# Side-chain replacements in a nanobody against a DUF2325 protein

The target is a DUF2325 domain-containing protein from Priestia koreensis, and the sequence used may be a single domain of it. All complexes here are computational models, and all binding outcomes are predictions drawn from them, not measurements.

Target: MKKTVAIFGGDKESTYKQLGKKNGCDVLFHNGKARNGGTVKAFQPLVNKADFCIVLLGSIGHISQDLIKELGKELGKPVIFQPGKGVSAALRKGLELVEVV

Starting nanobody: EVQLVESGGGLVQPGGSLRLSCAASGYIYSIFVTGWYRQAPGKGREFVAAIKWDGSTKYADSVKGRFTISRDNSKNTVYLQMNSLRAEDTAVYYCAAYSGEWSITLYWGQGTQVTVSS

A model of the two together, with the target as the first chain:
Amino acid sequence: MKKTVAIFGGDKESTYKQLGKKNGCDVLFHNGKARNGGTVKAFQPLVNKADFCIVLLGSIGHISQDLIKELGKELGKPVIFQPGKGVSAALRKGLELVEVV
Amino acid sequence: EVQLVESGGGLVQPGGSLRLSCAASGYIYSIFVTGWYRQAPGKGREFVAAIKWDGSTKYADSVKGRFTISRDNSKNTVYLQMNSLRAEDTAVYYCAAYSGEWSITLYWGQGTQVTVSS
Repeated sequence: MKKTVAIFGGDKESTYKQLGKKNGCDVLFHNGKARNGGTVKAFQPLVNKADFCIVLLGSIGHISQDLIKELGKELGKPVIFQPGKGVSAALRKGLELVEVV
Repeated sequence: EVQLVESGGGLVQPGGSLRLSCAASGYIYSIFVTGWYRQAPGKGREFVAAIKWDGSTKYADSVKGRFTISRDNSKNTVYLQMNSLRAEDTAVYYCAAYSGEWSITLYWGQGTQVTVSS
């Protein structure tokens, strides 16, 4: 069954979607910018549709990080907080973990 | 940083039961999977059971129907109920968890000995 991953942060949407295609998963993307103090409306549907999330530390503010953390907890979706580089490795390991039965 | 502490191991007769506990500290966030592995003398570490974030579970074929993994989120503790124990279940049992708190990282406990002997 094809998995969906939500990636938050940065500006490399096409790169992440190509990475998802290469790994057989769908990628949802949001740059994580919280205009006007919050984006529950923007983040919640993405977290809800995803099987897991990746938050790119250093590319997203703490308010958005905390909001995504709370959404993951509330919606039962695990979140990887990825420092620096390594999105590809995080995606592959996350896929492995949600697909292991 | 996540720390895992196992307890509940011991000596038990064949057919008996034990309940192992894995208490997690330091984690508030993003454990994807908590699992139990075991290692008998002279053998490699083998998978026993796992419970995912969403509550779904997986078991090795050798323990299906005898072992049950469960989780109490209010105590940050994962349990392994082991029933109908056999001599071949004798091993050191390790708790392990993948957490995404700072990159996806695997954490291990120190292990608890389970001995099944008449």

Residues are numbered sequentially along each chain, not by an antibody scheme.

The nanobody sits against a target strand running from Val79 to Gln82 and a nearby helix carrying Lys93, Leu97 and Val98. Binder Ser30 in CDR1 and Gly100 and Ser103 in CDR3 hydrogen-bond to the strand's backbone, while Phe32, Tyr98 and Ile104 all touch target Leu97. From CDR2, Lys52 bonds to the backbone of target Val98, and Trp53 lies on the target's Gly76–Pro78 loop. Each mutant is compared with the parent sequence, the best design at that point.

## Mutant 1: S30H/F32Y

In CDR1, Ser30 hydrogen-bonds to the backbone of target Val79, and Phe32 packs against target Phe52, Pro78, Val79, Ile80, Leu97 and Val98. S30H/F32Y is predicted to weaken binding. The mutant has no reliable pose. A bulky ring beside the strand or a hydroxyl among nonpolar residues could each be responsible.

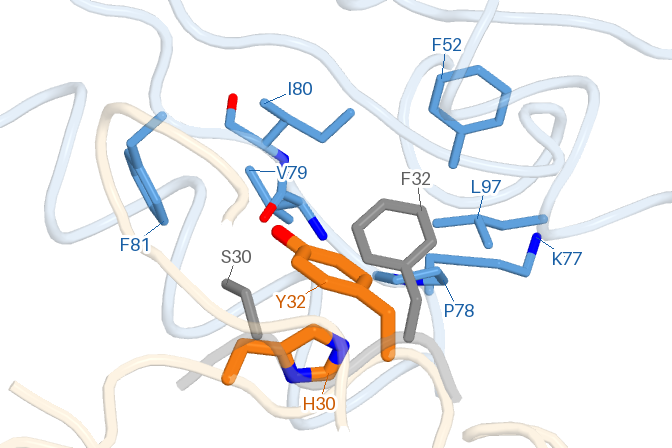
S30H/F32Y overlaid on the parent's pose near target Val79 and Leu97, with old side chains gray, new ones orange and target residues blue. Here and below, any dashes link polar atoms that lie close in one sampled model; the text follows the consensus of the predictions, so the two can differ.

## Mutant 2: Y98N/G100A

In CDR3, Tyr98 hydrogen-bonds to target Lys93 and leans on Lys93 and Leu97, while Gly100 pairs backbones with target Phe81. Introduced together, the replacements are a major setback for predicted binding. No dependable placement emerges. Asparagine offers less packing surface and alanine may crowd the strand, but their effects cannot be separated.

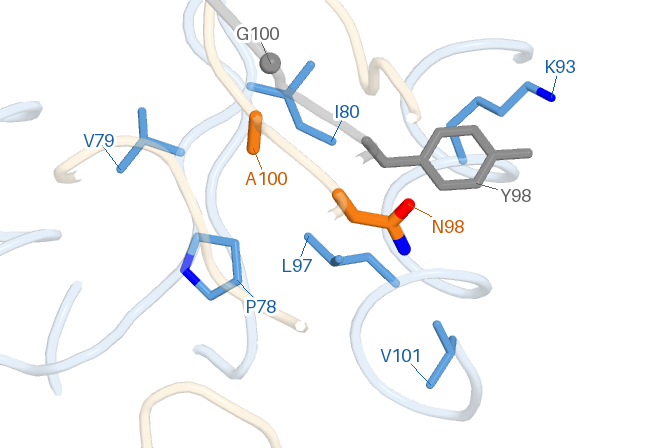
Y98N/G100A with target Ile80, Lys93 and Leu97.

## Mutant 3: G100V/S103E

Binder Gly100 and Ser103 both make backbone hydrogen bonds with target Phe81, and Ser103 also bonds to target Gln82. With G100V/S103E, the modeled interaction is badly undermined. The pose becomes uncertain. Either larger side chain might keep CDR3 too far from the strand to pair.

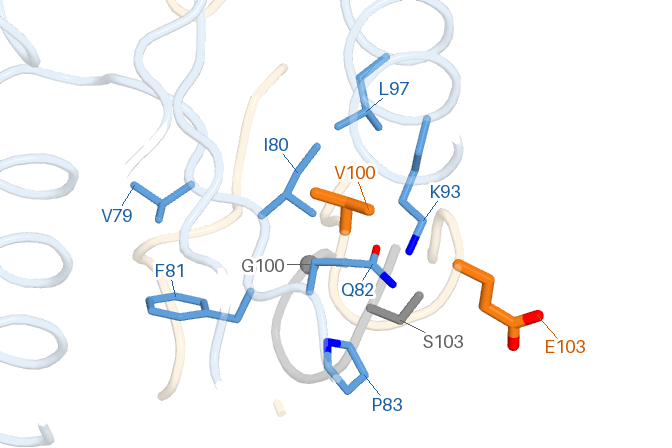
G100V/S103E beside target Val79 through Pro83.

## Mutant 4: Y98R

This replacement acts alone on the binder tyrosine that touches target Lys93 and Leu97. Y98R is expected to weaken binding sharply. The model settles on no clear arrangement. Arginine gives up the aromatic ring and brings a positive charge toward the target lysine, both plausible penalties.

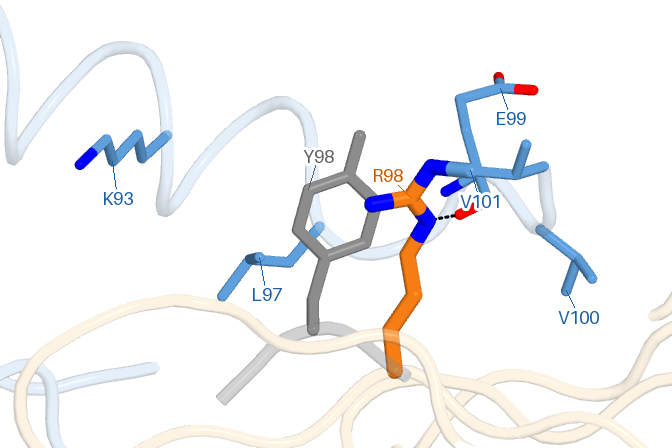
Y98R near target Lys93 and Leu97.

## Mutant 5: I104L

CDR3's Ile104 rests on target Ile80, Lys93 and Leu97, bridging strand and helix. In this binder, I104L is a predicted improvement. Leucine keeps the same partners, while binder Phe32 loses its contact with target Val79. The contacts do not explain the gain, though branching farther from the backbone may fit better. I104L enters the parent sequence.

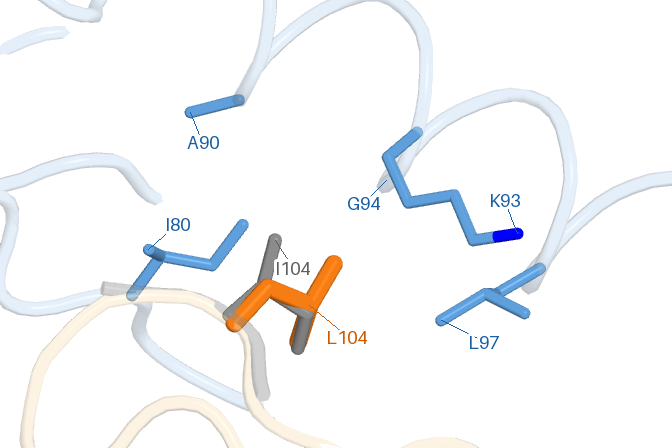
I104L among target Ile80, Lys93 and Leu97.

## Mutant 6: Y27R

In the current parent, Tyr27 of CDR1 lies against Lys69 on another target helix. Due to Y27R, the predicted interaction is severely undermined. The nanobody can no longer be placed with confidence. Repulsion between the arginine and the target lysine is a likely cause.

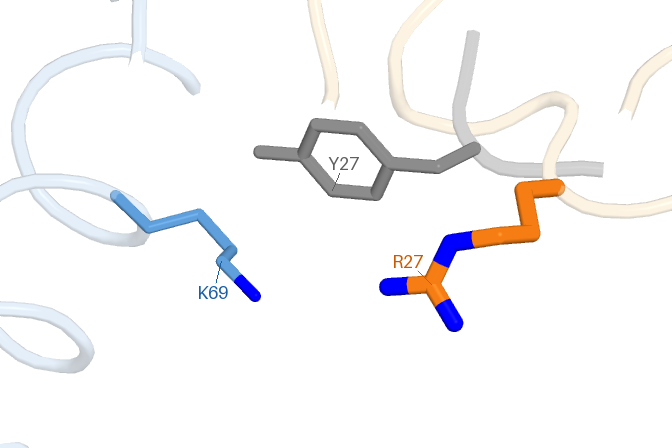
Y27R next to target Lys69.

## Mutant 7: Y98F

Y98F removes only the hydroxyl from the binder ring that packs on target Lys93 and Leu97 and hydrogen-bonds to Lys93. It greatly weakens computed binding. No trustworthy pose remains. The ring alone seems insufficient, suggesting that the polar tip helps beside the lysine.

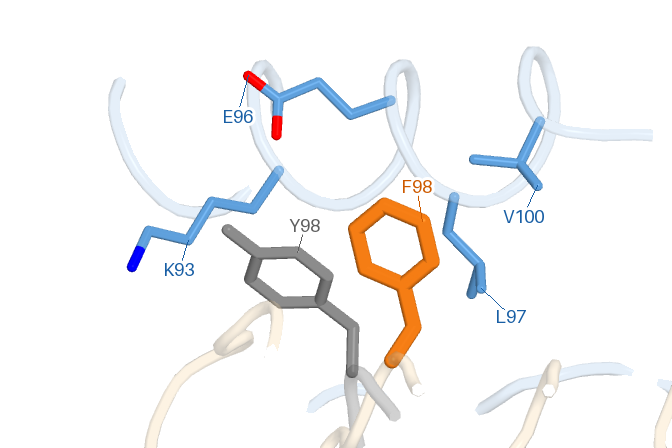
Y98F with target Lys93, Glu96 and Leu97.

## Mutant 8: F32E

Binder Phe32 now touches target Phe52, Pro78, Ile80, Leu97 and Val98. Introduced here, F32E is a large setback for predicted binding. The complex has no well-defined geometry. A carboxylate in this nonpolar pocket would probably shed water without finding a compensating partner.

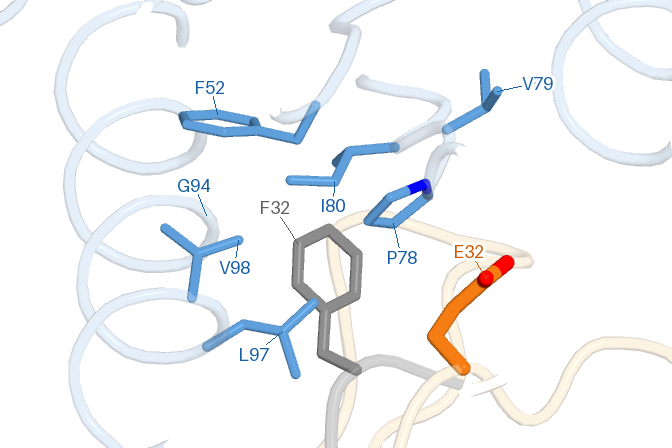
F32E facing target Phe52, Pro78, Ile80, Leu97 and Val98.

## Mutant 9: Y27H

Y27H puts a smaller ring in place of the binder tyrosine resting on target Lys69. The modeled interaction is essentially undisturbed. His27 makes no lasting contact, but binder Tyr29 now packs on Lys69 and may compensate. Histidine is mostly uncharged, which could explain why it is tolerated where arginine is not. The parent keeps Tyr27.

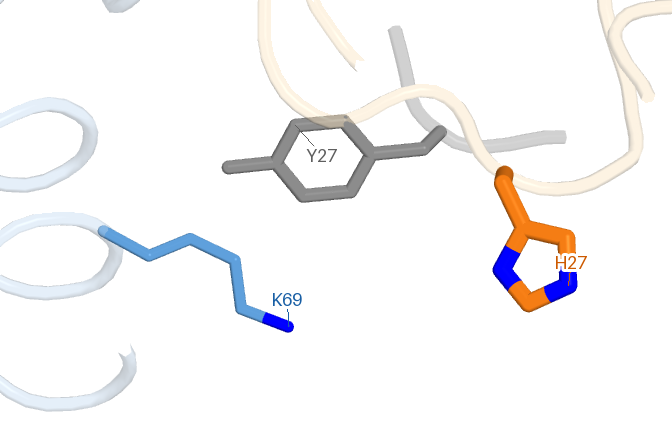
Y27H beside target Lys69.

## Mutant 10: F32I

F32I substitutes an aliphatic side chain for the binder ring lodged among target Phe52, Pro78, Ile80, Leu97 and Val98. It is predicted to weaken binding substantially. Ile32 retains Pro78, Ile80 and Leu97 but misses Phe52 and Val98, and binder Trp53 stops packing on target Gly76. The pocket apparently requires reach as well as hydrophobicity.

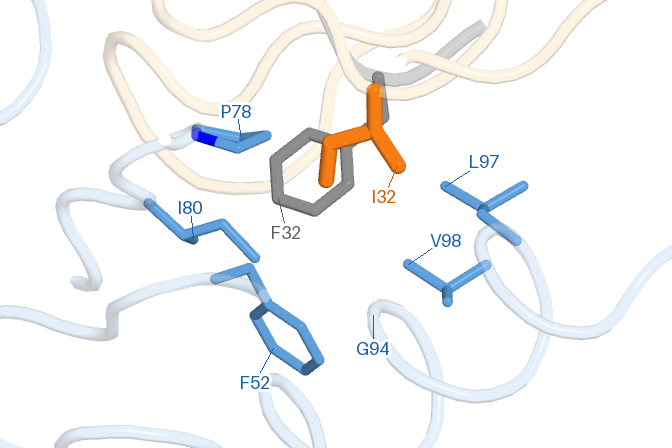
F32I with target Phe52, Pro78, Ile80, Leu97 and Val98.

## Mutant 11: S103D

Binder Ser103 pairs backbones with target Phe81, hydrogen-bonds to Gln82 and, in this parent, touches Pro83. S103D is a serious setback for expected binding. The model yields no convincing pose. Aspartate's extra bulk and charge may be hard to accommodate so near the strand.

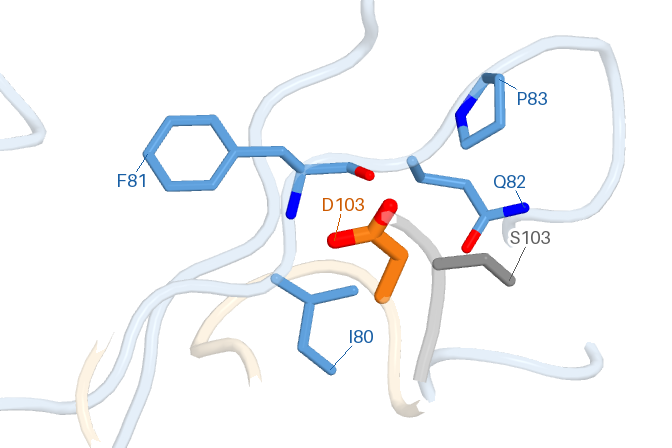
S103D overlaid on the parent's pose beside target Ile80 through Pro83.

## Mutant 12: S103V

S103V makes the binder position facing target Phe81, Gln82 and Pro83 nonpolar and branched. As a result, the computed interaction is strongly undermined. Placement is again uncertain. Since valine is uncharged, crowding may be the problem it shares with aspartate.

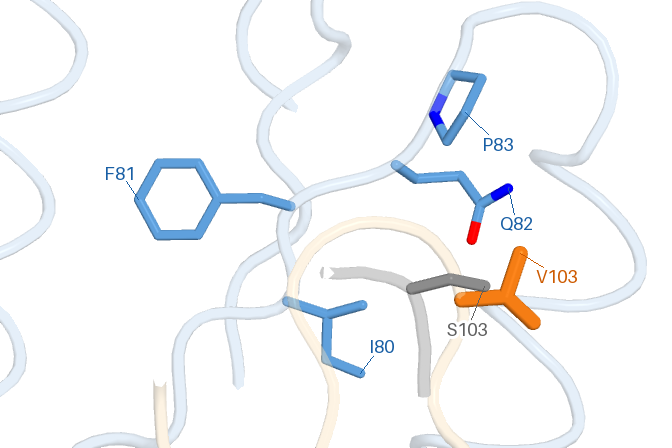
S103V against target Phe81, Gln82 and Pro83.

## Mutant 13: S103N

S103N offers a neutral amide in place of the binder serine bonded to target Phe81 and Gln82. It markedly weakens predicted binding. No credible pose is found. Keeping a hydrogen-bonding side chain does not help, which again points to size.

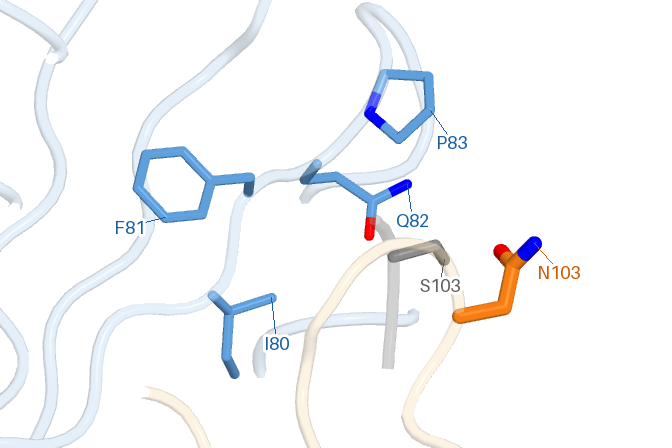
S103N near target Phe81, Gln82 and Pro83.

## Mutant 14: F32Y

F32Y, now alone, adds a hydroxyl to the binder ring contacting target Phe52, Pro78, Ile80, Leu97 and Val98. In this parent, it is a major setback for modeled binding. The pose is unresolved. The pocket probably lacks room or a partner for the hydroxyl, which may also have contributed to the result for mutant 1.

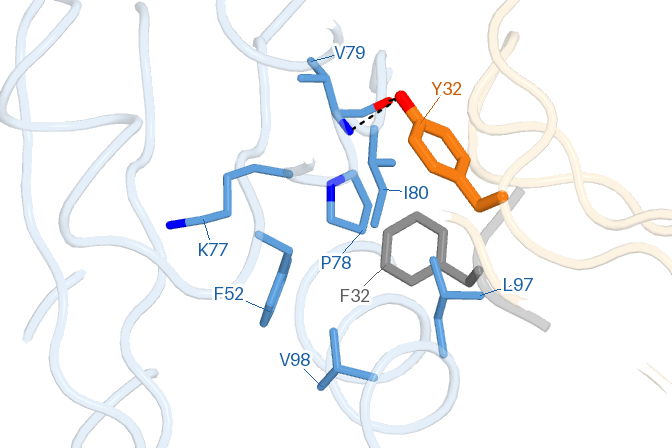
F32Y among target Phe52, Pro78, Ile80, Leu97 and Val98.

## Mutant 15: L104T

Binder Leu104 covers target Ile80, Lys93 and Leu97. Due to L104T, the predicted interaction is heavily undermined. The model cannot position the nanobody reliably. Shorter and more polar, threonine likely covers this hydrophobic patch poorly.

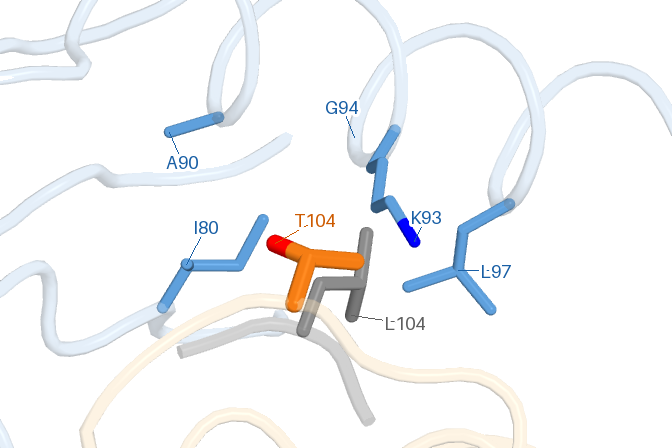
L104T near target Ile80, Lys93 and Leu97.

## Mutant 16: G100M

Binder Gly100 contacts the target through a backbone hydrogen bond with Phe81. G100M is expected to weaken binding drastically. No firm pose results. Together with the alanine and valine double mutants, this suggests that the position lacks room for a side chain or needs glycine's backbone flexibility.

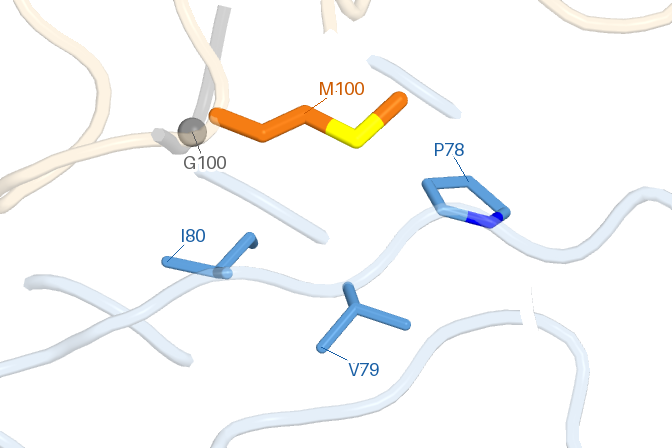
G100M beside target Pro78, Val79 and Ile80.

## Mutant 17: S103G

S103G removes the side chain from the binder serine that contacts target Phe81, Gln82 and Pro83. This replacement is an improvement for predicted binding. Gly103 keeps the backbone bond to Phe81 and gives up the other contacts. Elsewhere, binder Ser56 gains contact with target Val101, and binder Trp53 loses its hydrogen bond to target Gly76. Easier backbone pairing may outweigh the losses, consistent with the poor results for larger residues. S103G joins I104L in the parent sequence.

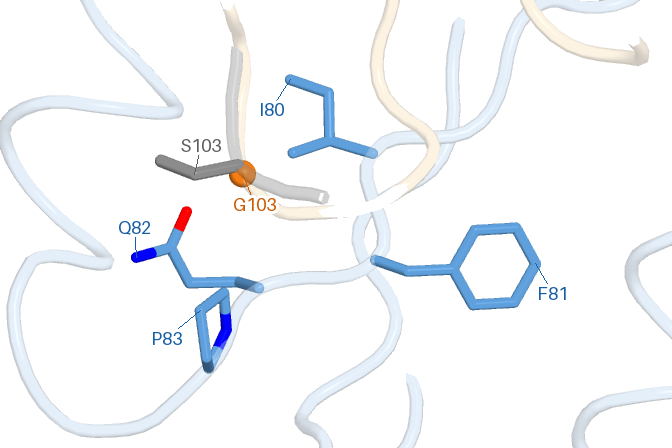
S103G alongside target Ile80 through Pro83.

## Mutant 18: A50L/S56T

In CDR2, Ala50 has no persistent target contact, and Ser56 touches the target's last residue, Val101. With A50L/S56T, the modeled interaction is reinforced. Leu50 packs against target Val100, which Thr56 only grazes. Added hydrophobic contact with the target's tail is a plausible reason, although neither replacement is tested alone. Both are carried forward.

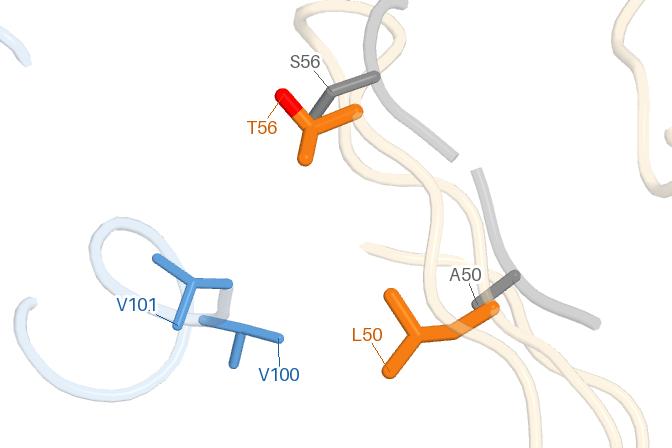
A50L/S56T with target Val100 and Val101.

## Mutant 19: L104G

L104G strips away the binder side chain lying on target Ile80, Lys93 and Leu97. It weakens predicted binding severely. The mutant lacks a dependable pose. As with threonine, the patch is probably left underfilled, and the parent keeps Leu104.

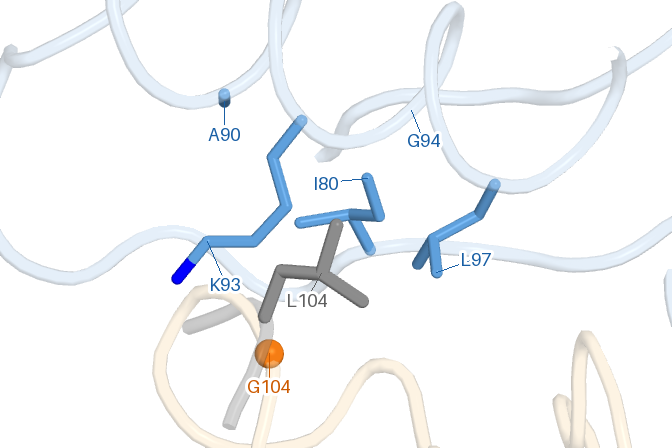
L104G opposite target Ile80, Lys93 and Leu97.

## The resulting design

The best design is mutant 18, carrying A50L/S56T/S103G/I104L. Its predicted binding is far better than that of the starting nanobody, though the modeled interface is only moderately certain.

Final nanobody: EVQLVESGGGLVQPGGSLRLSCAASGYIYSIFVTGWYRQAPGKGREFVALIKWDGTTKYADSVKGRFTISRDNSKNTVYLQMNSLRAEDTAVYYCAAYSGEWGLTLYWGQGTQVTVSS

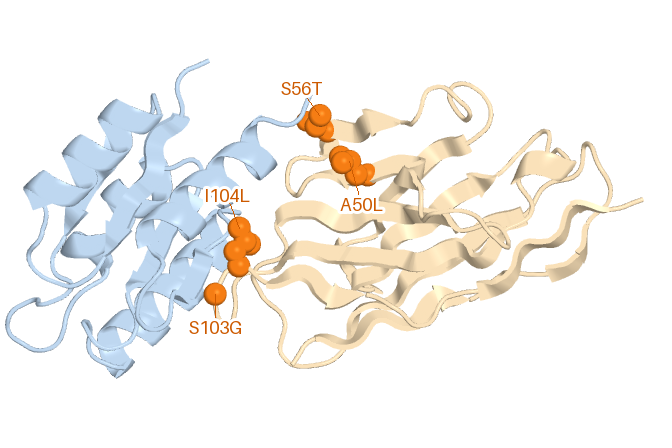
The whole final complex, with the target pale blue, the binder pale orange and side chains that differ from the start as orange spheres.

## What this target wants from a binder

The predictions favor close backbone pairing with target Phe81, with glycine at binder positions 100 and 103. Serine is workable at 103, but anything larger fares badly, whether charged, polar or nonpolar.

Between the target's strand and helix, they favor well-fitted hydrophobic side chains. Phenylalanine at binder position 32 does better than a shorter, charged or hydroxylated residue. At 104, leucine beats isoleucine, while threonine and glycine appear too small. Tyrosine is preferred at 98, although the final model retains only its packing on target Lys93 and Leu97, leaving the hydroxyl's role uncertain.

At the edges, the models favor the Leu50/Thr56 pair near target Val100 and tolerate tyrosine or histidine at binder position 27. They argue against arginine at 27 or 98, where it would face the target's Lys69 or Lys93.